Scientist: The target is a thioesterase: MARHVFRCPLRWGDMDAYGHVNNVLFLRYLEEARIDLMFRLADREGGGTFSGGSVVARHEIDYLRPLVHRYEPVAIETWVESINAASMTVRYEVKDEQAVYARAATVVVPYSLAEQRPRRITREERAFLERYRDEGAVVG

The starting minibinder is: GDDDDVQVRRARAEEEADDGRVAVASVEVRYNRRTGILRVRIDLLSLFFSSVPLYHRRRDDGSLDVTIVVFKSDADGRVLFRFSFSFSFPSS

Predicted starting complex, target first:
Amino acid sequence: MARHVFRCPLRWGDMDAYGHVNNVLFLRYLEEARIDLMFRLADREGGGTFSGGSVVARHEIDYLRPLVHRYEPVAIETWVESINAASMTVRYEVKDEQAVYARAATVVVPYSLAEQRPRRITREERAFLERYRDEGAVVG
Amino acid sequence: GDDDDVQVRRARAEEEADDGRVAVASVEVRYNRRTGILRVRIDLLSLFFSSVPLYHRRRDDGSLDVTIVVFKSDADGRVLFRFSFSFSFPSS
């Protein structure tokens, strides 16, 4: 049971004119972290490929503290909270040594391109997701 | 209590794609004025989406504007459909 860590560079060009942390990036950054887990690591670790597509059924994001642009990447911890027959919940924490800036969850539904509809998770996909499952993790 | 400080906004949108499929999205935004914590929940009730950008801006008077854009692009980057949700939370 491991949390995957994605080190996410912050992009200067997305900061607003008032020096606000550009919170618009959180969903985009979460997407990059999720892809790193579900496509890159899944392929490398024999979990099959989720690259046939997936549908996001839900995003839920708590913005806890502003994130101001800096040159050091921020860490995005990504793990699996739950796995059902036809969906999974991916969890995230966006953080550094000083703070947690956001917590989030994404409900993902695998998709069949051939049938053009949601499909069930395969045994290989489930085994991969179980390696990144963090039992007892609760986000209220 | 804490619920008295929480403001909630909700919206729903749907659009029929060129191939007859219907895309549905709903959004709930909760803003806690006391803590400054913003919670966004986006339910996607149809085909997979490529991106869900969220924009928000806190104004000088303490009010908050939130814009959420949900869209799907094809392999060439052409936008197939797009929803935009805008919410305002007044100061105090």

All structures and outcomes here are model predictions, not experimental findings.

What does mutating the binder with Asp43→Arg + Leu54→Val do?

Colleague: Asp43 forms a salt bridge with target Arg58, and Leu54 rests against target Tyr63. The predicted effect is negative, with no reliable bound arrangement. Placing arginine opposite arginine may cause repulsion, though neither mutation is isolated.

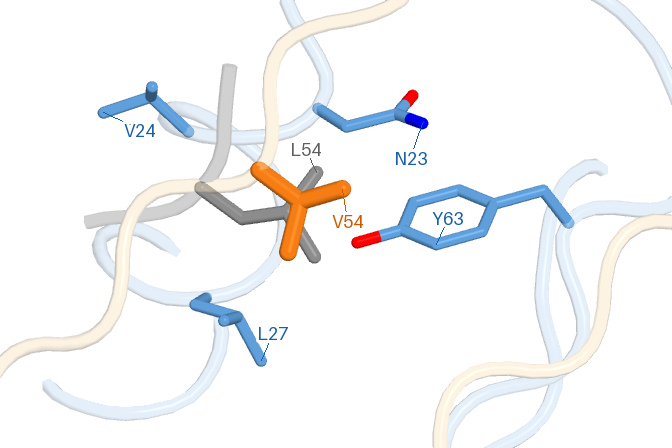
Leu54→Val, with the old side chain gray, the new one orange, and target Asn23, Val24, Leu27 and Tyr63 blue. The close-ups each come from a single predicted structure, whose polar contacts are dashed; the description keeps to bonds found in a majority of the models.

Scientist: What about Asp43→Glu + Leu44→Gln + Leu54→Pro + Arg78→Asn?

Colleague: Besides those two positions, this changes Leu44, which contacts target Val56 and Ala57, and Arg78, which has no steady partner. It is a poorer predicted binder, and its placement is uncertain. Proline lacks a backbone NH and might disrupt the binder's strand.

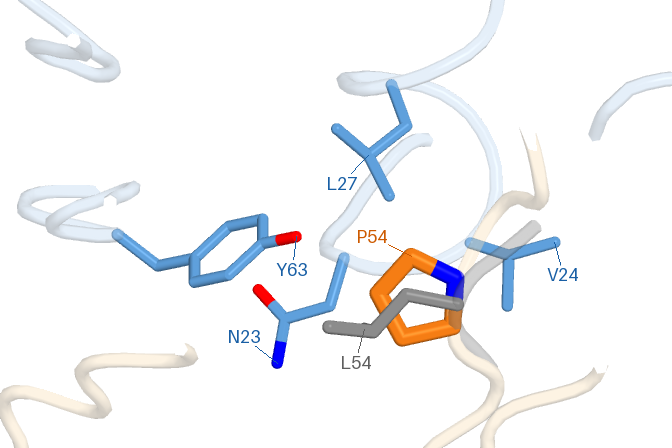
Leu54→Pro with target Val24, Leu27 and Tyr63.

Scientist: And Arg41→His + Tyr55→Trp?

Colleague: Arg41 lies against the similarly charged target Arg58, while Tyr55 meets target Val24. The pair is predicted to diminish binding. No clear complex emerges to explain why, though tryptophan may be too bulky.

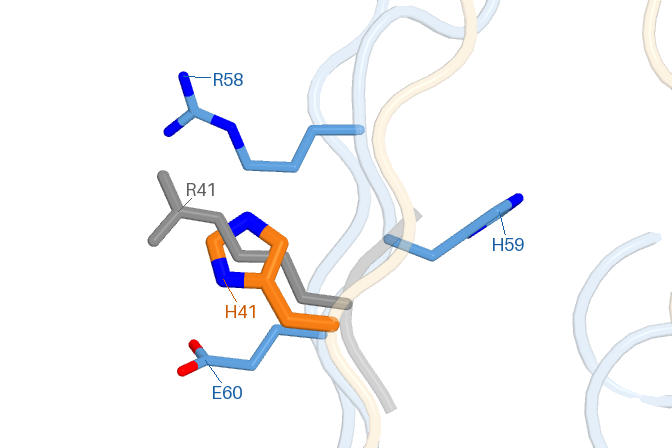
Arg41→His with target Arg58, His59 and Glu60.

Scientist: How does Arg41→Leu + Asp43→Lys fare?

Colleague: Both original residues face target Arg58. The predicted loss is large, leaving no dependable pose. Leucine removes one positive charge, but lysine probably turns the neighboring attraction into repulsion.

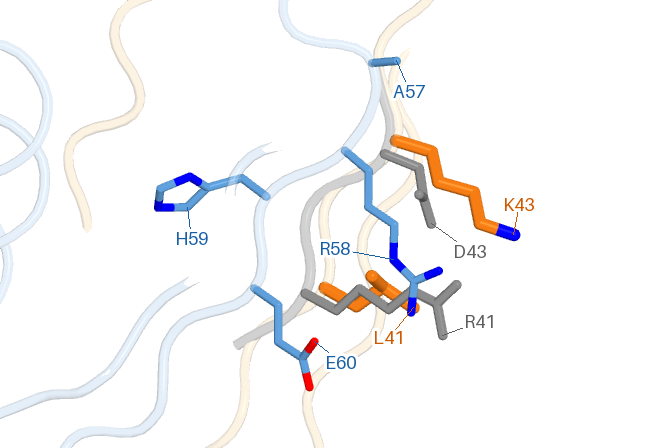
Arg41→Leu + Asp43→Lys with target Ala57 through Glu60.

Scientist: What happens with Arg39→Tyr + Ser50→Thr?

Colleague: Arg39 makes a salt bridge to target Asp62, and Ser50 grazes target Glu31. By the model, this candidate is less likely to bind. Its position is unresolved, but neutral tyrosine cannot keep the bridge, which may matter.

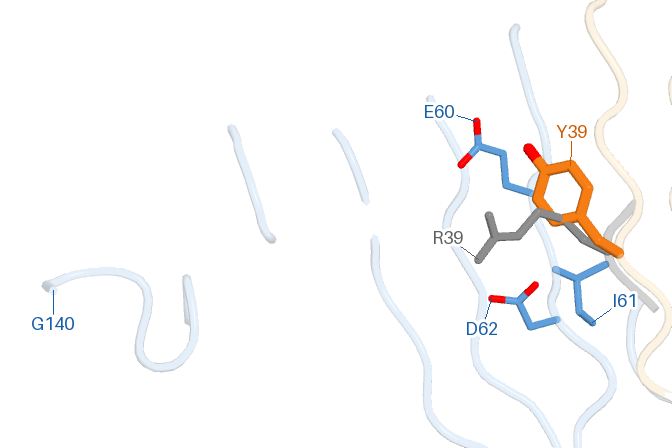
Arg39→Tyr with target Glu60, Ile61 and Asp62.

Scientist: And Asp43→Glu + Leu44→Asn + Val52→Ile + His56→Pro?

Colleague: Asp43 pairs with target Arg58, Leu44 shares a backbone hydrogen bond with target Ala57, Val52 contacts target Leu27, and His56 brushes target Asn23 and Tyr63. Predicted binding is about unchanged, so the parent stays. Glu43 and Ile52 keep those partners, while Asn44 only skims target Ala57. Binder Pro56 and Pro53 now lean on target Asn23 and Val24, respectively, perhaps compensating.

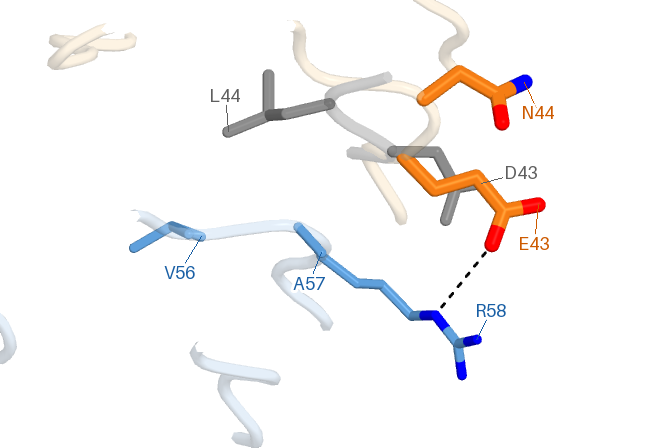
Leu44→Asn + Asp43→Glu with target Val56, Ala57 and Arg58.

Scientist: What of Arg41→Pro + Phe48→Trp + Pro53→Ile + Leu54→Tyr?

Colleague: Arg41, Phe48 and Leu54 touch target Arg58, Val55 and Tyr63, respectively; Pro53 has no consistent contact. The predicted effect is strongly negative, with no settled complex. Proline at 41 could break the backbone pairing between binder and target strands.

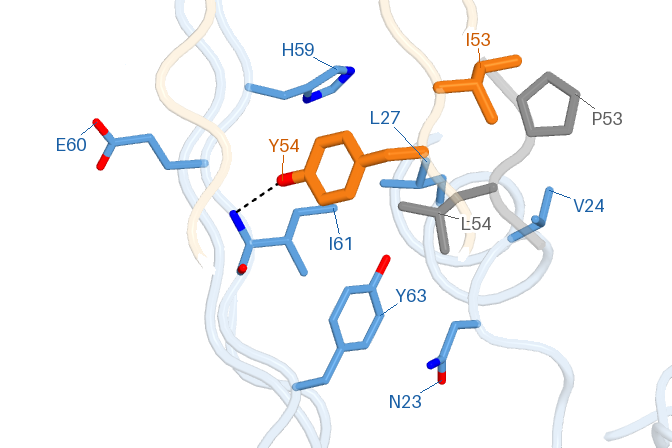
Leu54→Tyr + Pro53→Ile with target Val24, Leu27, His59 and Tyr63.

Scientist: How about Arg39→Ala + Ser46→Phe?

Colleague: Arg39 bridges to target Asp62, while Ser46 sits in a loop without a regular partner. This gives a predicted loss and an uncertain pose. Alanine offers neither arginine's charge nor its reach, a plausible cause.

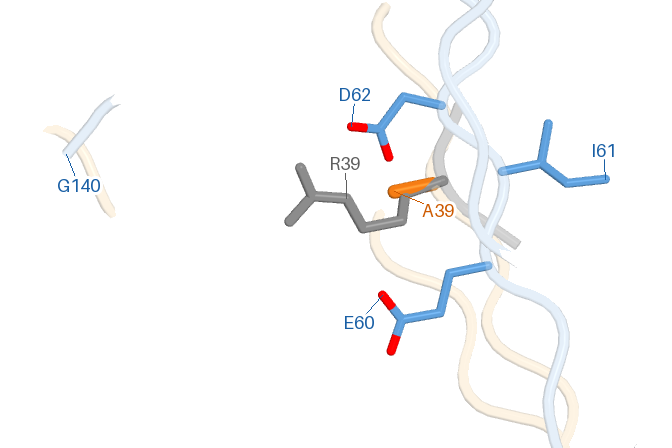
Arg39→Ala with target Glu60, Ile61 and Asp62.

Scientist: And Arg21→Gly + Asp43→Leu?

Colleague: Arg21 just reaches target Gln116, and Asp43 pairs with target Arg58. The candidate is a poorer predicted binder that cannot be placed reliably. Losing the acid may hurt, and glycine could loosen its own strand.

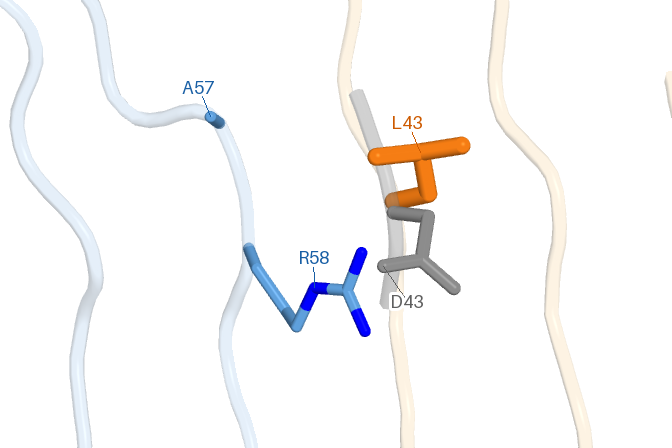
Asp43→Leu with target Ala57 and Arg58.

Scientist: What does Arg39→Glu + Leu47→Val do?

Colleague: Arg39 engages target Asp62, and loop residue Leu47 lightly touches target Val55. These mutations are predicted to diminish binding sharply. No trustworthy pose remains, but glutamate would presumably repel the aspartate that arginine attracts.

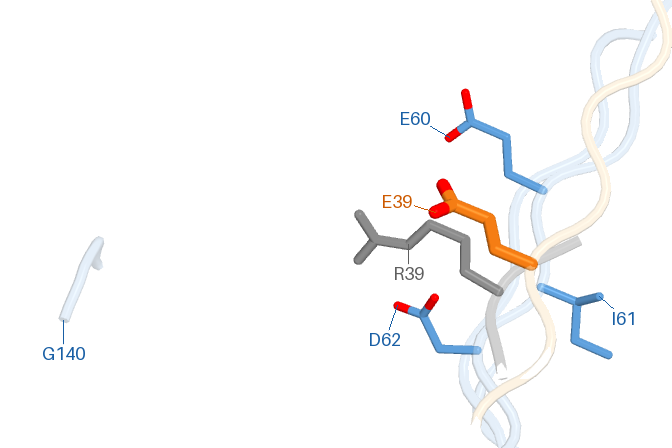
Arg39→Glu with target Glu60, Ile61 and Asp62.

Scientist: What about Asp43→Met + Phe48→Val?

Colleague: Asp43 bridges to target Arg58, and Phe48 lies against target Val55. The model finds binding less likely and the geometry unclear. The missing charge, the smaller hydrophobic side chain, or both could be responsible.

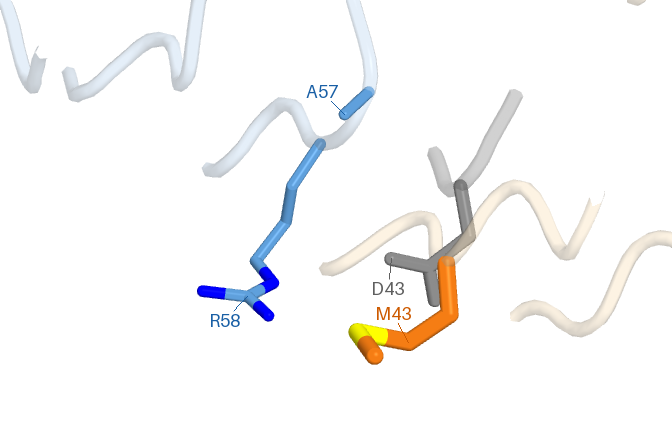
Asp43→Met with target Ala57 and Arg58.

Scientist: And Leu38→Glu + Asp43→Glu + Leu54→Met + His56→Tyr?

Colleague: Leu38, Leu54 and, faintly, His56 all meet target Tyr63, while Asp43 faces target Arg58. The predicted effect is negative, without a convincing complex. Glu43 keeps the salt bridge in an earlier candidate, so suspicion falls on the changes around the target's aromatic ring, especially the charge at binder position 38.

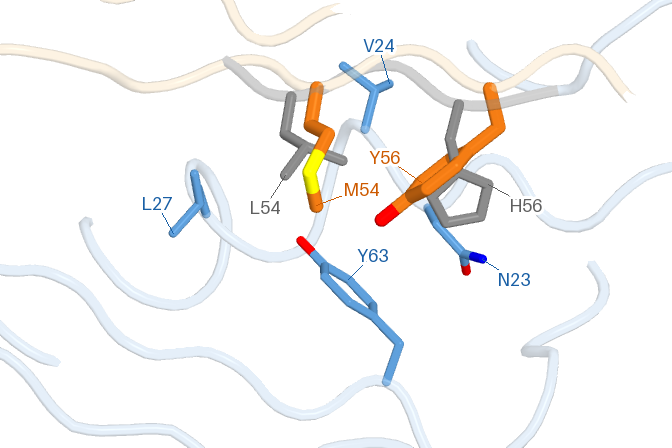
His56→Tyr + Leu54→Met, overlaid on the parent's pose, with target Asn23, Val24, Leu27 and Tyr63.

Scientist: How does Arg39→Gln + Leu44→Phe fare?

Colleague: Arg39 pairs with target Asp62; Leu44 sits against target Val56 and Ala57. The predicted effect is roughly neutral, and the parent is retained. Gln39 only brushes target Ile61 and Asp62, while Phe44 preserves leucine's contacts and backbone hydrogen bond. The bridge thus seems dispensable in some settings, either because glutamine is tolerated or because phenylalanine compensates.

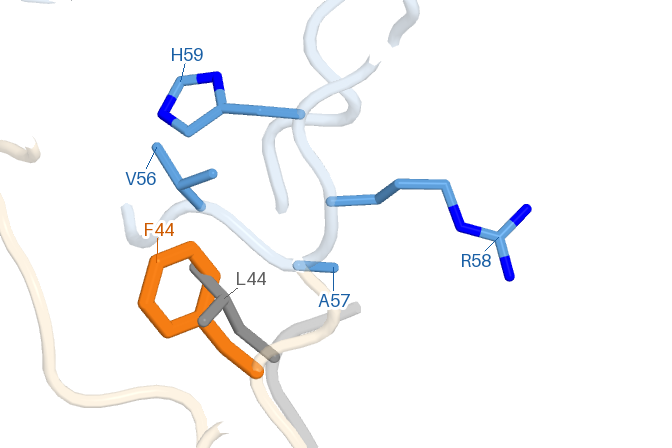
Leu44→Phe with target Val56 through His59.

Scientist: What happens with Leu38→Phe + Asp43→Gly?

Colleague: Leu38 nestles against target Tyr63 and hydrogen-bonds to its backbone; Asp43 pairs with target Arg58. This is a much poorer predicted binder, with no well-defined placement. Glycine removes the acid and may destabilize the strand, while phenylalanine could crowd the tyrosine.

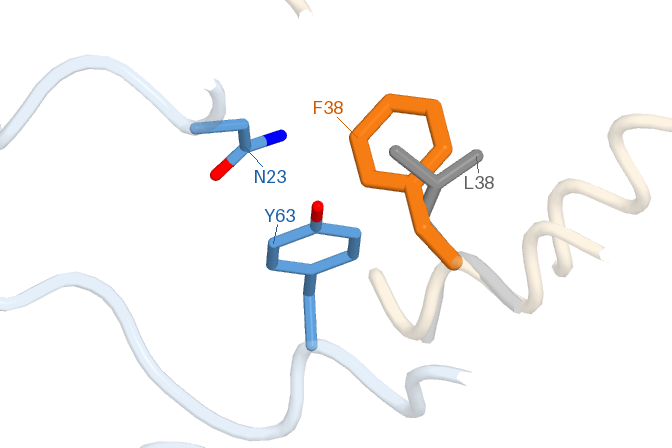
Leu38→Phe with target Asn23 and Tyr63.

Scientist: And Arg41→Met + Leu44→Asp + Pro53→Leu + Phe71→Ser?

Colleague: Arg41 adjoins target Arg58, and Leu44 contacts target Val56 and Ala57. Neither Pro53 nor Phe71 steadily touches the target. The predicted gain is large, and this candidate becomes the parent.

Met41 lies against target Arg58 and Glu60. Asp44 keeps the backbone bond to target Ala57 but loses leucine's packing, Leu53 grazes target Val24, and Ser71 has no lasting contact. Methionine plausibly preserves packing while relieving repulsion, and replacing proline may steady the strand at 53. No single mutation can take the credit, and the earlier candidates with histidine, leucine or proline at 41 show that removing arginine does not guarantee a gain.

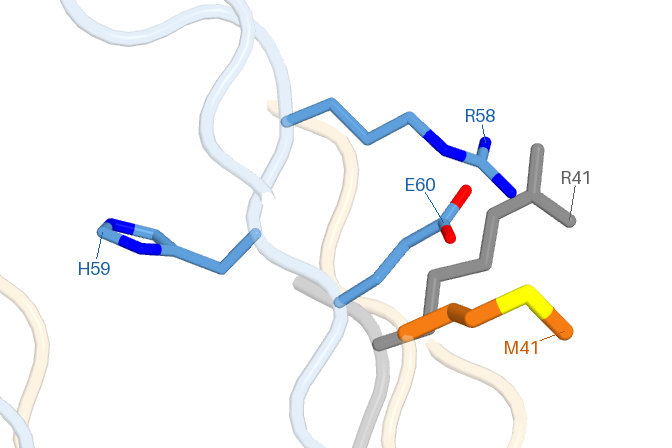
Arg41→Met with target Arg58, His59 and Glu60.

Scientist: On that parent, what does Leu54→Val + Leu64→Val do?

Colleague: Leu54 contacts target Tyr63, whereas binder Leu64 has no steady target partner. The pair is predicted to boost binding and is carried forward. Val54 touches both Leu27 and Tyr63 of the target, while Val64 still lacks a partner. Valine favors strands, so either mutation might firm up the sheet. Val54 also appears in the first candidate, suggesting that the loss there comes from Arg43, although the parents differ.

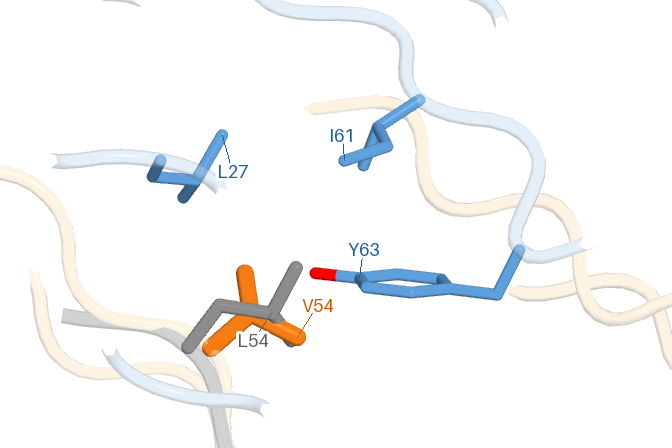
Leu54→Val with target Leu27, Ile61 and Tyr63.

Scientist: How about Ile42→Val + Leu53→Phe?

Colleague: Ile42 presses against target His59 and bonds to its backbone; Leu53 skims target Val24. Predicted binding hardly moves, so the parent stands. Val42 keeps the hydrogen bond but loses the packing, while Phe53 meets target Val24 more fully. The two effects may cancel.

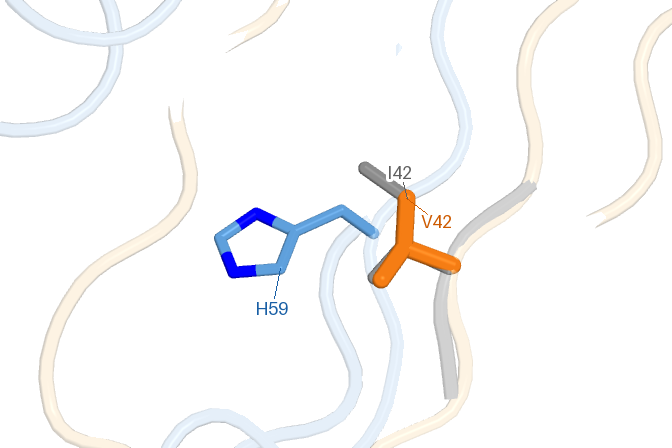
Ile42→Val with target His59.

Scientist: And Arg39→Glu + Val40→Ser + Ile42→Gln + Leu47→Lys?

Colleague: Arg39 bridges to target Asp62. Val40 bonds to the backbone of target Ile61 and touches target Tyr63, Ile42 meets target His59, and Leu47 now rests on target Val55 and Ala57. By the model, binding is far less likely, and no credible pose results. Putting acid opposite acid while making hydrophobic contact residues polar probably undermines the interface.

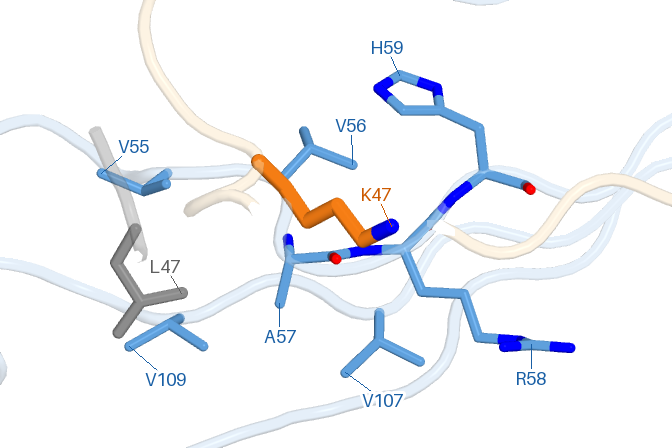
Leu47→Lys, overlaid on the parent's pose, with target Val55, Ala57, Val107 and Val109.

Scientist: Which design comes out best overall?

Colleague: The one carrying Arg41→Met + Leu44→Asp + Pro53→Leu + Leu54→Val + Leu64→Val + Phe71→Ser. It is a far better predicted binder than the start, with a confidently modelled interface.

Its sequence is: GDDDDVQVRRARAEEEADDGRVAVASVEVRYNRRTGILRVMIDDLSLFFSSVLVYHRRRDDGSVDVTIVVSKSDADGRVLFRFSFSFSFPSS

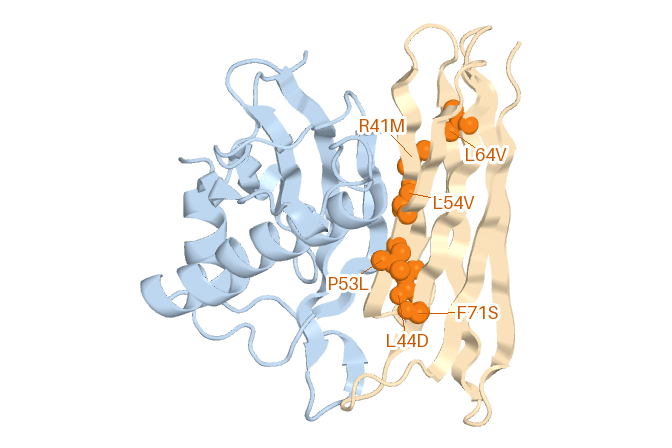
The final complex, with the target pale blue, the binder pale orange, and side chains that differ from the start as orange spheres.

Scientist: So what does this target want from a binder?

Colleague: The predictions favor a strand whose backbone at binder positions 38, 40, 42 and 44 pairs with target Tyr63, Ile61, His59 and Ala57. Hydrophobic side chains support it: binder Leu38, Val40 and Val54 around target Tyr63, Ile37 on target Leu64, Leu47 on target Val55 and Ala57, and Val52 and Tyr55 on the target helix at Leu27 and Val24. Binder His56 adds a hydrogen bond to target Asn23.

They also favor an acid at 43 and uncharged methionine at 41 beside target Arg58, with arginine at 39 opposite target Asp62, though glutamine may serve. Position 44 appears to tolerate varied side chains. They disfavor like charges facing those target residues, proline or glycine within the pairing strand, and polar replacements at 38, 40, 42 or 47. Because every candidate combines mutations, these preferences remain inferences.